Researcher: The target is a putative T7SS secretion signal domain-containing protein from Micrococcales, possibly just one domain of it.

Target sequence: MTAGGDPEAIRQHARRLRATAEEVARTGDRVRAGSGVEWVGVAADRYRERLAEHAQRVAAARDELLGTAAALERLADELEARQAAIRRAMQFVEDRLDDARRTVGRLGDLADDVLSGAERAARDAARGVLGTVAGGLPTPGSPDWSSVADRIGRIG

Starting minibinder: DFDDDEEFRERAKKIMNPLFKTFSNIFFTVIDDFEEMGFPFADFLKKLLEKEFKKLKKEYKSVMQ

Computed backbone of the complex, before any changes:
């Protein structure tokens, strides 16, 4: 999944909102500066009063853009952290499966009465680890990897 | 599986929706007043604000994808 699960795509939206906020701020500056001293009288005074009101509205729009950009940035950080946690879980599971396969390859064909108590425990733990994925591995990127990692972490 | 991707997309939409409602209300208020005033600077300022509002609509559509 590309667009909806890409933290950088979300951050790109936030950067564009921050750029828009900068342009909105410049527009507010032009509103304040564009009063023009060449305009005098009641009409010019009323115009300046309305521009001051609009400058406040433009400032509020800028603040809203910045707040939304910050919220999107936090969402991207959260998605990135979730994806990183899933990658760590996948690596952990993969390492434990490799260890379990080696242990079963070494000990799996030996009779219980030939093995020490520690060897029987190691073989049983390795079989338990392999059993957690007997139904297949989760889809890459799935949060189910974290559930598998948790189950494997309790073996032992 | 696909629930995680949809979750984050929906959360982004929820973040963007209030912005667009607030921004649209502010912009239409400002634009309507500039049209009523009829001053020379009003048309220029209206075009600048409309340009920025179009950028926001584009970003909103991108998030909604």
């Amino acid at each position: 999944m590309t667009a909806g699960g890409d933290p950088e795509a979300i951050r790109q939206h936030a950067r564009r909102l921050r750029a828009t906020a900068e342009e909105v701020a410049r527009t507010g500056d032009r509103v304040r500066a564009g009063s023009g001293v060449e305009w005098v009288g009641v009409a010019a005074d009323r115009y300046r009063e309305r521009l001051a009101e609009h400058a406040q509205r433009v400032a509020a729009a800028r603040d809203e853009l910045l707040g939304t950009a910050a919220a999107l940035e936090r969402l991207a950080d959260e998605l990135e952290a979730r994806q990183a946690a899933i990658r760590r879980a996948m690596q952990f599971v993969e390492d434990r499966l490799d260890d379990a396969r080696r242990t079963v390859g070494r000990l799996g064909d030996l009779a219980d009465d030939v093995l020490s108590g520690a060897e029987r425990a190691a073989r049983d733990a390795a079989r338990g680890v392999l059993g957690t994925v007997a139904g297949g591995l989760p889809t890459p990127g799935s949060p189910d990897w974290s559930s598998v990692a948790d189950r494997i972490g309790r073996i032992g | 599986d696909f629930d995680d991707d949809e979750e984050f997309r929906e959360r982004a939409k929820k973040i963007m929706n209030p912005l667009f409602k607030t921004f649209s209300n502010i912009f239409f208020t400002v634009i309507d007043d500039f049209e009523e005033m009829g001053f020379p600077f009003a048309d220029f300022l209206k075009k600048l604000l409309e340009k920025e509002f179009k950028k926001l609509k584009k970003e909103y559509k991108s998030v909604m994808q």

Modeller: All structures and binding effects here are computational predictions, with no experimental measurements behind them.

Researcher: Compared with the starting design, our template, does E59->D improve binding?

Modeller: No, predicted binding declines. In the binder's second helix, E59 forms a salt bridge with target R16 and a hydrogen bond with target H13. Aspartate keeps the charge but is one carbon shorter, so it may not reach them, though the variant's placement is too uncertain to tell.

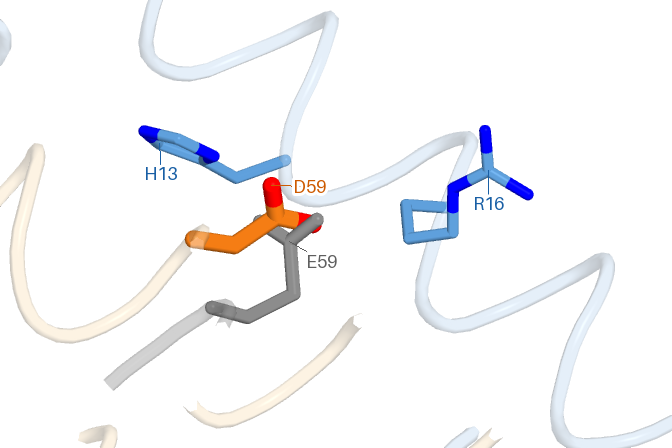
E59->D beside target H13 and R16, with the old side chain gray, the new one orange and target residues blue. These views use one predicted model apiece and draw its polar contacts as dashes; the text counts only contacts that most of the models share.

Researcher: What impact does D33->G + F41->S have on binding strength?

Modeller: Predicted strength decreases. D33, in the first helix, pairs with target R50 and hydrogen-bonds to target H54, while F41, in the second, rests against target G34. The mutations remove a charge and an aromatic ring, and glycine can loosen a helix. No reliable pose emerges, and either change could be responsible.

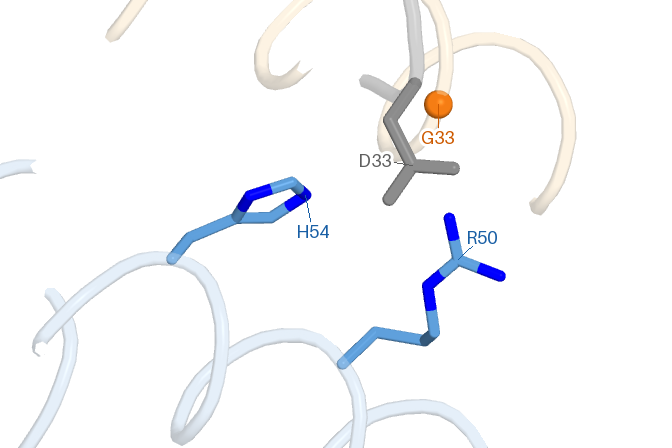
D33->G near target R50 and H54, with the variant overlaid on the template's pose.

Researcher: Quick question: does D5->Y make it bind better?

Modeller: No, modelled binding stays about the same. D5, early in the first helix, only grazes target G4 and G5, so there seems little to lose. Where the tyrosine would settle is unclear, and the template keeps D5.

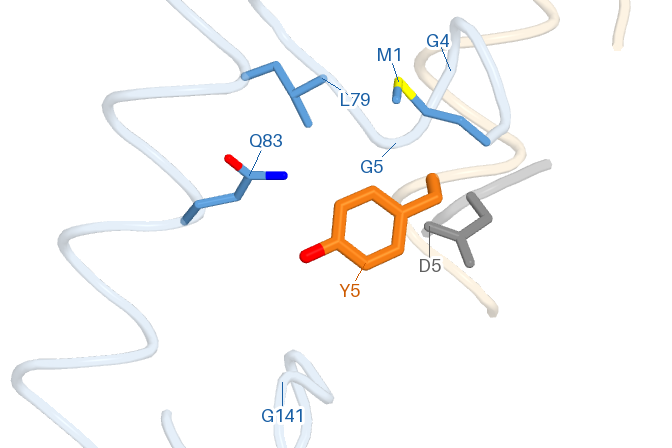
D5->Y with target M1, G4, G5, L79, Q83 and G141.

Researcher: What is the expected outcome of V63->S?

Modeller: Probably unchanged binding. V63 lies against target H13 near the end of the second helix. The variant has no dependable pose, but tolerance of a small polar residue suggests this contact contributes little. V63 stays.

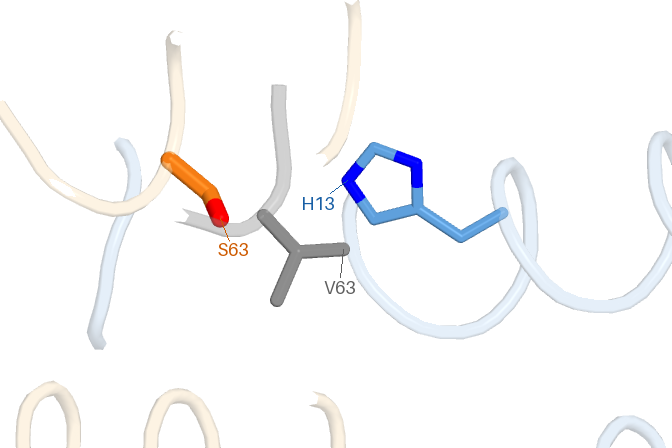
V63->S near target H13, with the variant superimposed on the template's pose.

Researcher: Against the template, does F8->I + D33->Y improve binding?

Modeller: No, computed binding declines. F8, in the first helix, nestles among target L75, E78, L79 and R82, and isoleucine offers less surface than its ring. Tyrosine at 33 gives up the charge facing target R50 and H54. The new contacts are uncertain, and the two effects cannot be separated.

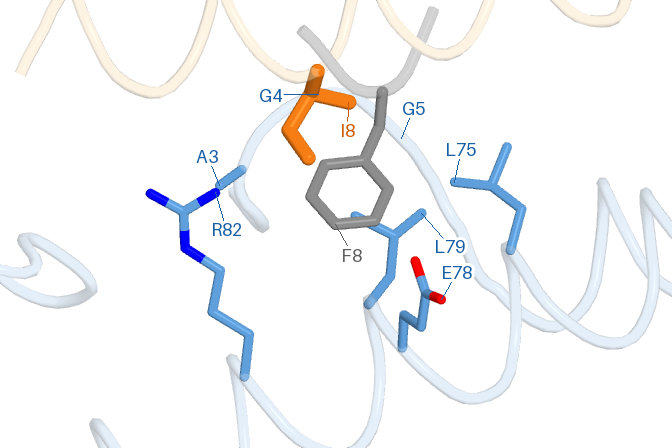
F8->I among target residues including L75, E78, L79 and R82.

Researcher: How does E52->L affect binding strength?

Modeller: Predicted strength increases. E52, in the second helix, touches target E23 and V24, putting two negative charges close together. Leucine keeps both contacts and adds target T27. It probably helps by removing the repulsion and offering the valine a nonpolar neighbour. This variant becomes the template.

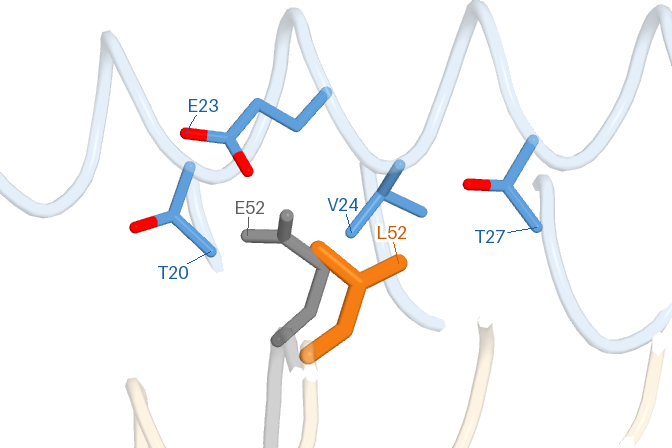
E52->L facing target T20, E23, V24 and T27.

Researcher: Does E7->R + K55->N make it bind better?

Modeller: No, it is predicted to bind worse. Both original residues form salt bridges: E7 in the first helix with target R82, and K55 in the second with target E23. Arginine would face a like charge, and asparagine is short and neutral. Either could hurt, but the variant cannot be placed with confidence.

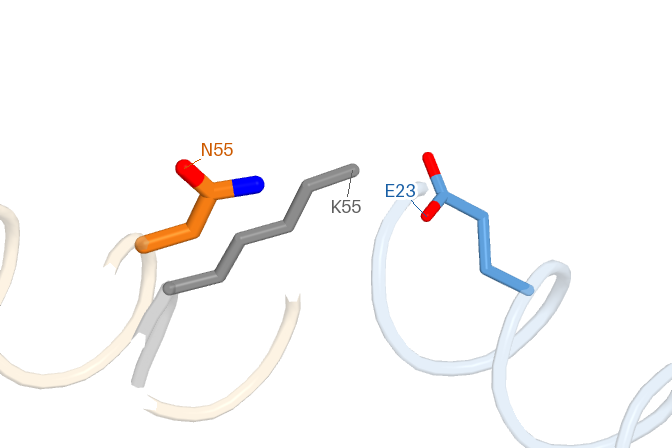
K55->N beside target E23.

Researcher: What should we expect from D33->N?

Modeller: Probably diminished binding. In this template D33 hydrogen-bonds to target H54, whereas asparagine only brushes H54 and R57. Nearby, binder F34 loses contact with target L51, and binder M37 with target Y47. Since the two side chains are nearly the same size, this basic patch seems to want aspartate's charge or its hydrogen-bonding pattern.

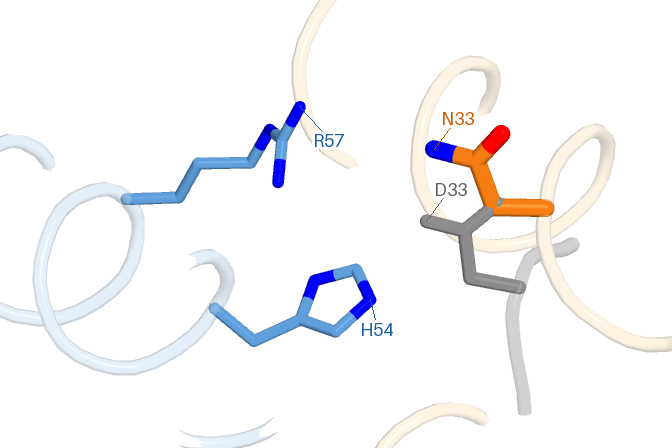
D33->N with target H54 and R57.

Researcher: Is D5->Y + L48->D an improvement on the template?

Modeller: Yes, predicted binding improves. Y5 lies against target G4, G5 and L79, where aspartate made only glancing contacts. In the second helix, L48 merely leaned on target R30, while D48 forms a salt bridge with it. D5->Y alone was neutral in an earlier template, which hints at a role for D48 without settling the credit. Both mutations carry forward.

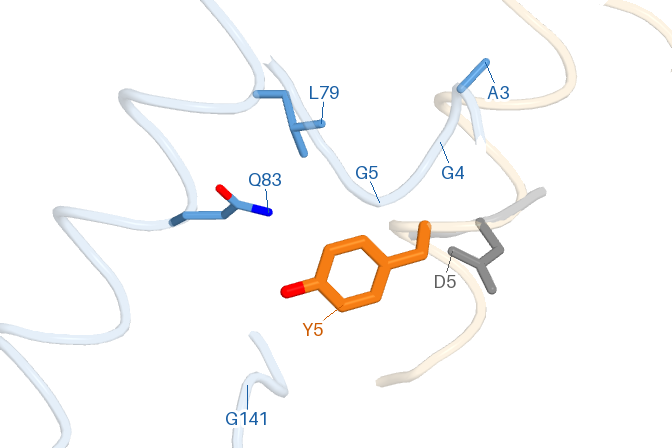
D5->Y with target residues including G4, G5 and L79.

Researcher: What does D4->Y do to binding strength?

Modeller: Computed strength increases. D4, at the start of the first helix, has a salt bridge with target R82. Tyrosine gives that up but spreads across target L79, R82, Q83, I86 and P143. Covering this partly nonpolar surface apparently outweighs the lost charge pair, perhaps because binder E7 can also pair with R82. Y4 joins the template.

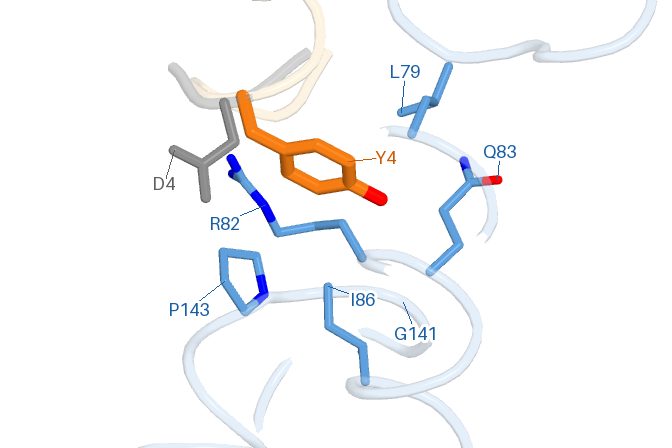
Y4 replacing D4 among target L79, R82, Q83, I86, G141 and P143.

Researcher: Does F8->Y give better binding?

Modeller: No, predicted binding stays about the same. The ring still touches target G4, L75, E78 and L79, and the tyrosine adds a hydrogen bond to E78 but loses contact with R82. Binder R11 also no longer sits near that like-charged arginine. The gains and losses may simply cancel, and F8 is retained.

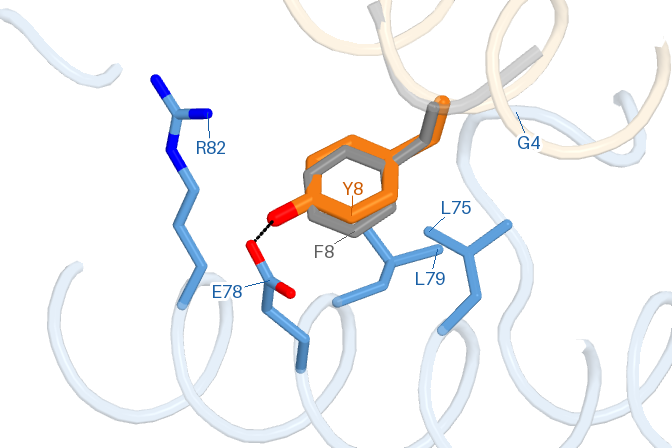
F8->Y with target G4, L75, E78, L79 and R82.

Researcher: What outcome is expected for D48->N?

Modeller: Binding is probably diminished. D48 has a salt bridge with target R30 and a hydrogen bond with target T27. Asparagine makes neither and is only faintly in touch with those residues. This single change supports the idea that negative charge matters here, so D48 stays.

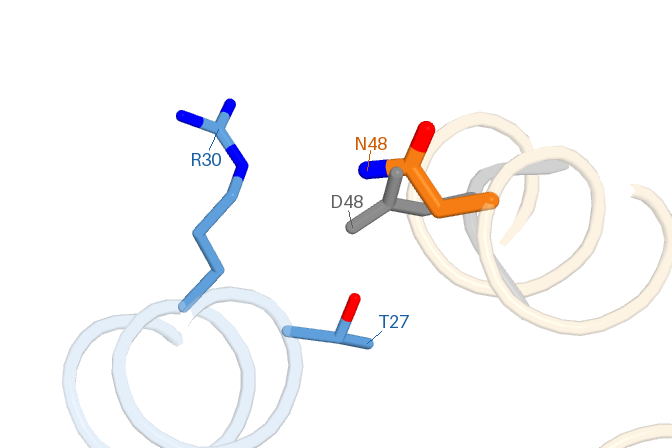
D48->N beside target T27 and R30.

Researcher: Does F2->Y improve on the template?

Modeller: No, modelled binding declines. F2, in the binder's N-terminal loop, lies along a target loop, touching T139, G141, S142 and P143. Tyrosine keeps only S142. Its hydroxyl may be hard to accommodate there, displacing the ring.

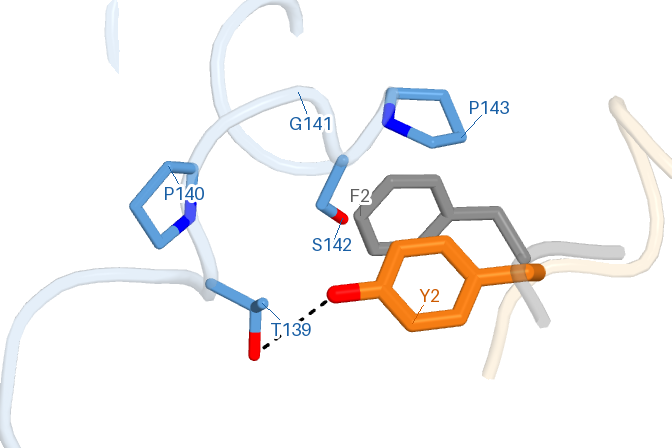
F2->Y against the target loop from T139 to P143.

Researcher: What is the impact of F39->D?

Modeller: Predicted binding strength increases. Binder F39, in the loop between the helices, touches target W39 and Y47. Aspartate lets go of the tryptophan but keeps Y47 and hydrogen-bonds to it. Elsewhere, binder F41 gains target S35 and L51, and binder F27 gains target V24. The smaller, polar residue may let both helices settle closer. This is the new template.

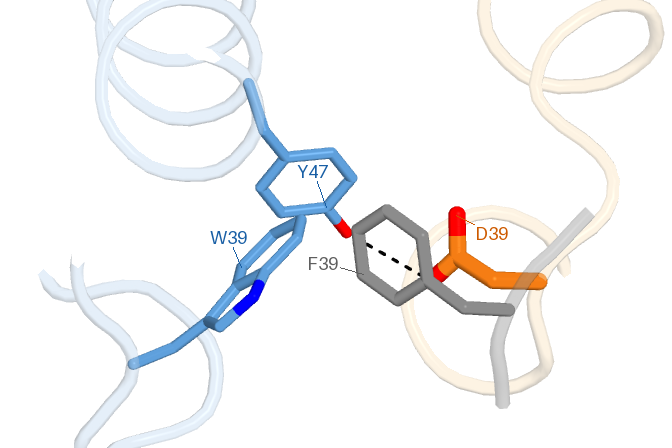
Binder F39->D beside target W39 and Y47.

Researcher: Does reverting with Y5->D make it bind better?

Modeller: No, it binds worse in the prediction. Y5 covers target G4 and G5, while aspartate reaches only G5. Target G4 also loses binder F8, though it gains binder Y4. Glycines leave backbone exposed for a ring to lie on, which may explain why Y5 helps here. Its earlier neutral result suggests the benefit depends on the rest of the binder. Y5 stays.

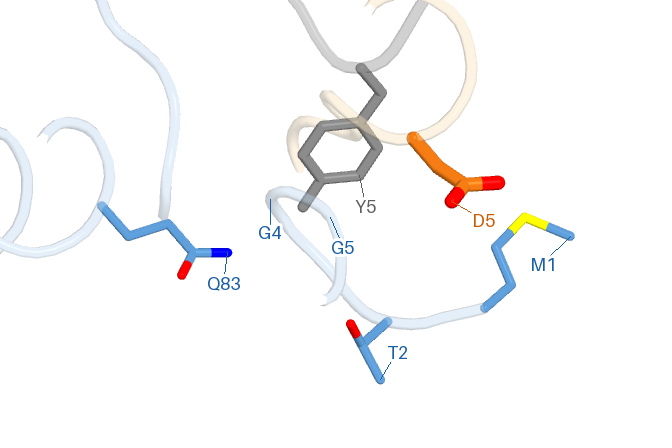
Y5->D with target M1, T2, G4, G5 and Q83.

Researcher: What is the expected result of F27->M?

Modeller: Probably unchanged binding. F27, in the first helix, contacts target V24 and A61. Methionine just skims A61, while binder L56 picks up target L65, possibly offsetting the loss. The template keeps F27.

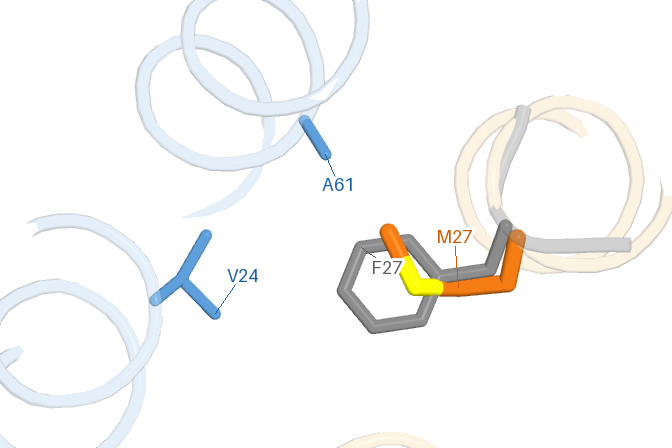
F27->M near target V24 and A61.

Researcher: Which design comes out best overall?

Modeller: The one carrying D4->Y + D5->Y + F39->D + L48->D + E52->L. It is predicted to bind far better than the starting design, and its interface is modelled with confidence.

Final sequence: DFDYYEEFRERAKKIMNPLFKTFSNIFFTVIDDFEEMGDPFADFLKKDLEKLFKKLKKEYKSVMQ

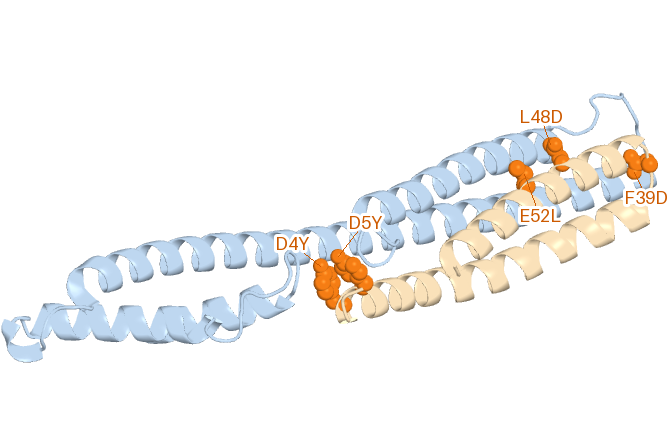
The final complex, with the target pale blue, the binder pale orange and side chains that differ from the start as orange spheres.

Researcher: So what does this target want from a binder?

Modeller: The predictions favor a nonpolar face bordered by well-matched charges. Along the first helix, binder I15, L19, F23 and I26 cover the target's helical surface from L75 to R57, although no variant tests them. Near the binder's N-terminus, aromatic rings are favored: phenylalanine at 2 against the target loop, tyrosine at 4 and, in the later template, at 5, and either ring at 8.

Acidic residues are favored opposite the target's basic patches: D33 by R50 and H54, D48 by R30, and the longer E59 by H13 and R16. Leucine suits position 52, beside target E23 and V24, and aspartate suits loop position 39, where it hydrogen-bonds to target Y47. Binder E7 and K55 supply further salt bridges, though they were only changed together. Positions 27 and 63 each tolerate the one substitution tried.

The predictions argue against an acid at 52 facing target E23, neutral amides at 33 or 48, a shorter acid at 59, and a hydroxyl on the ring at 2.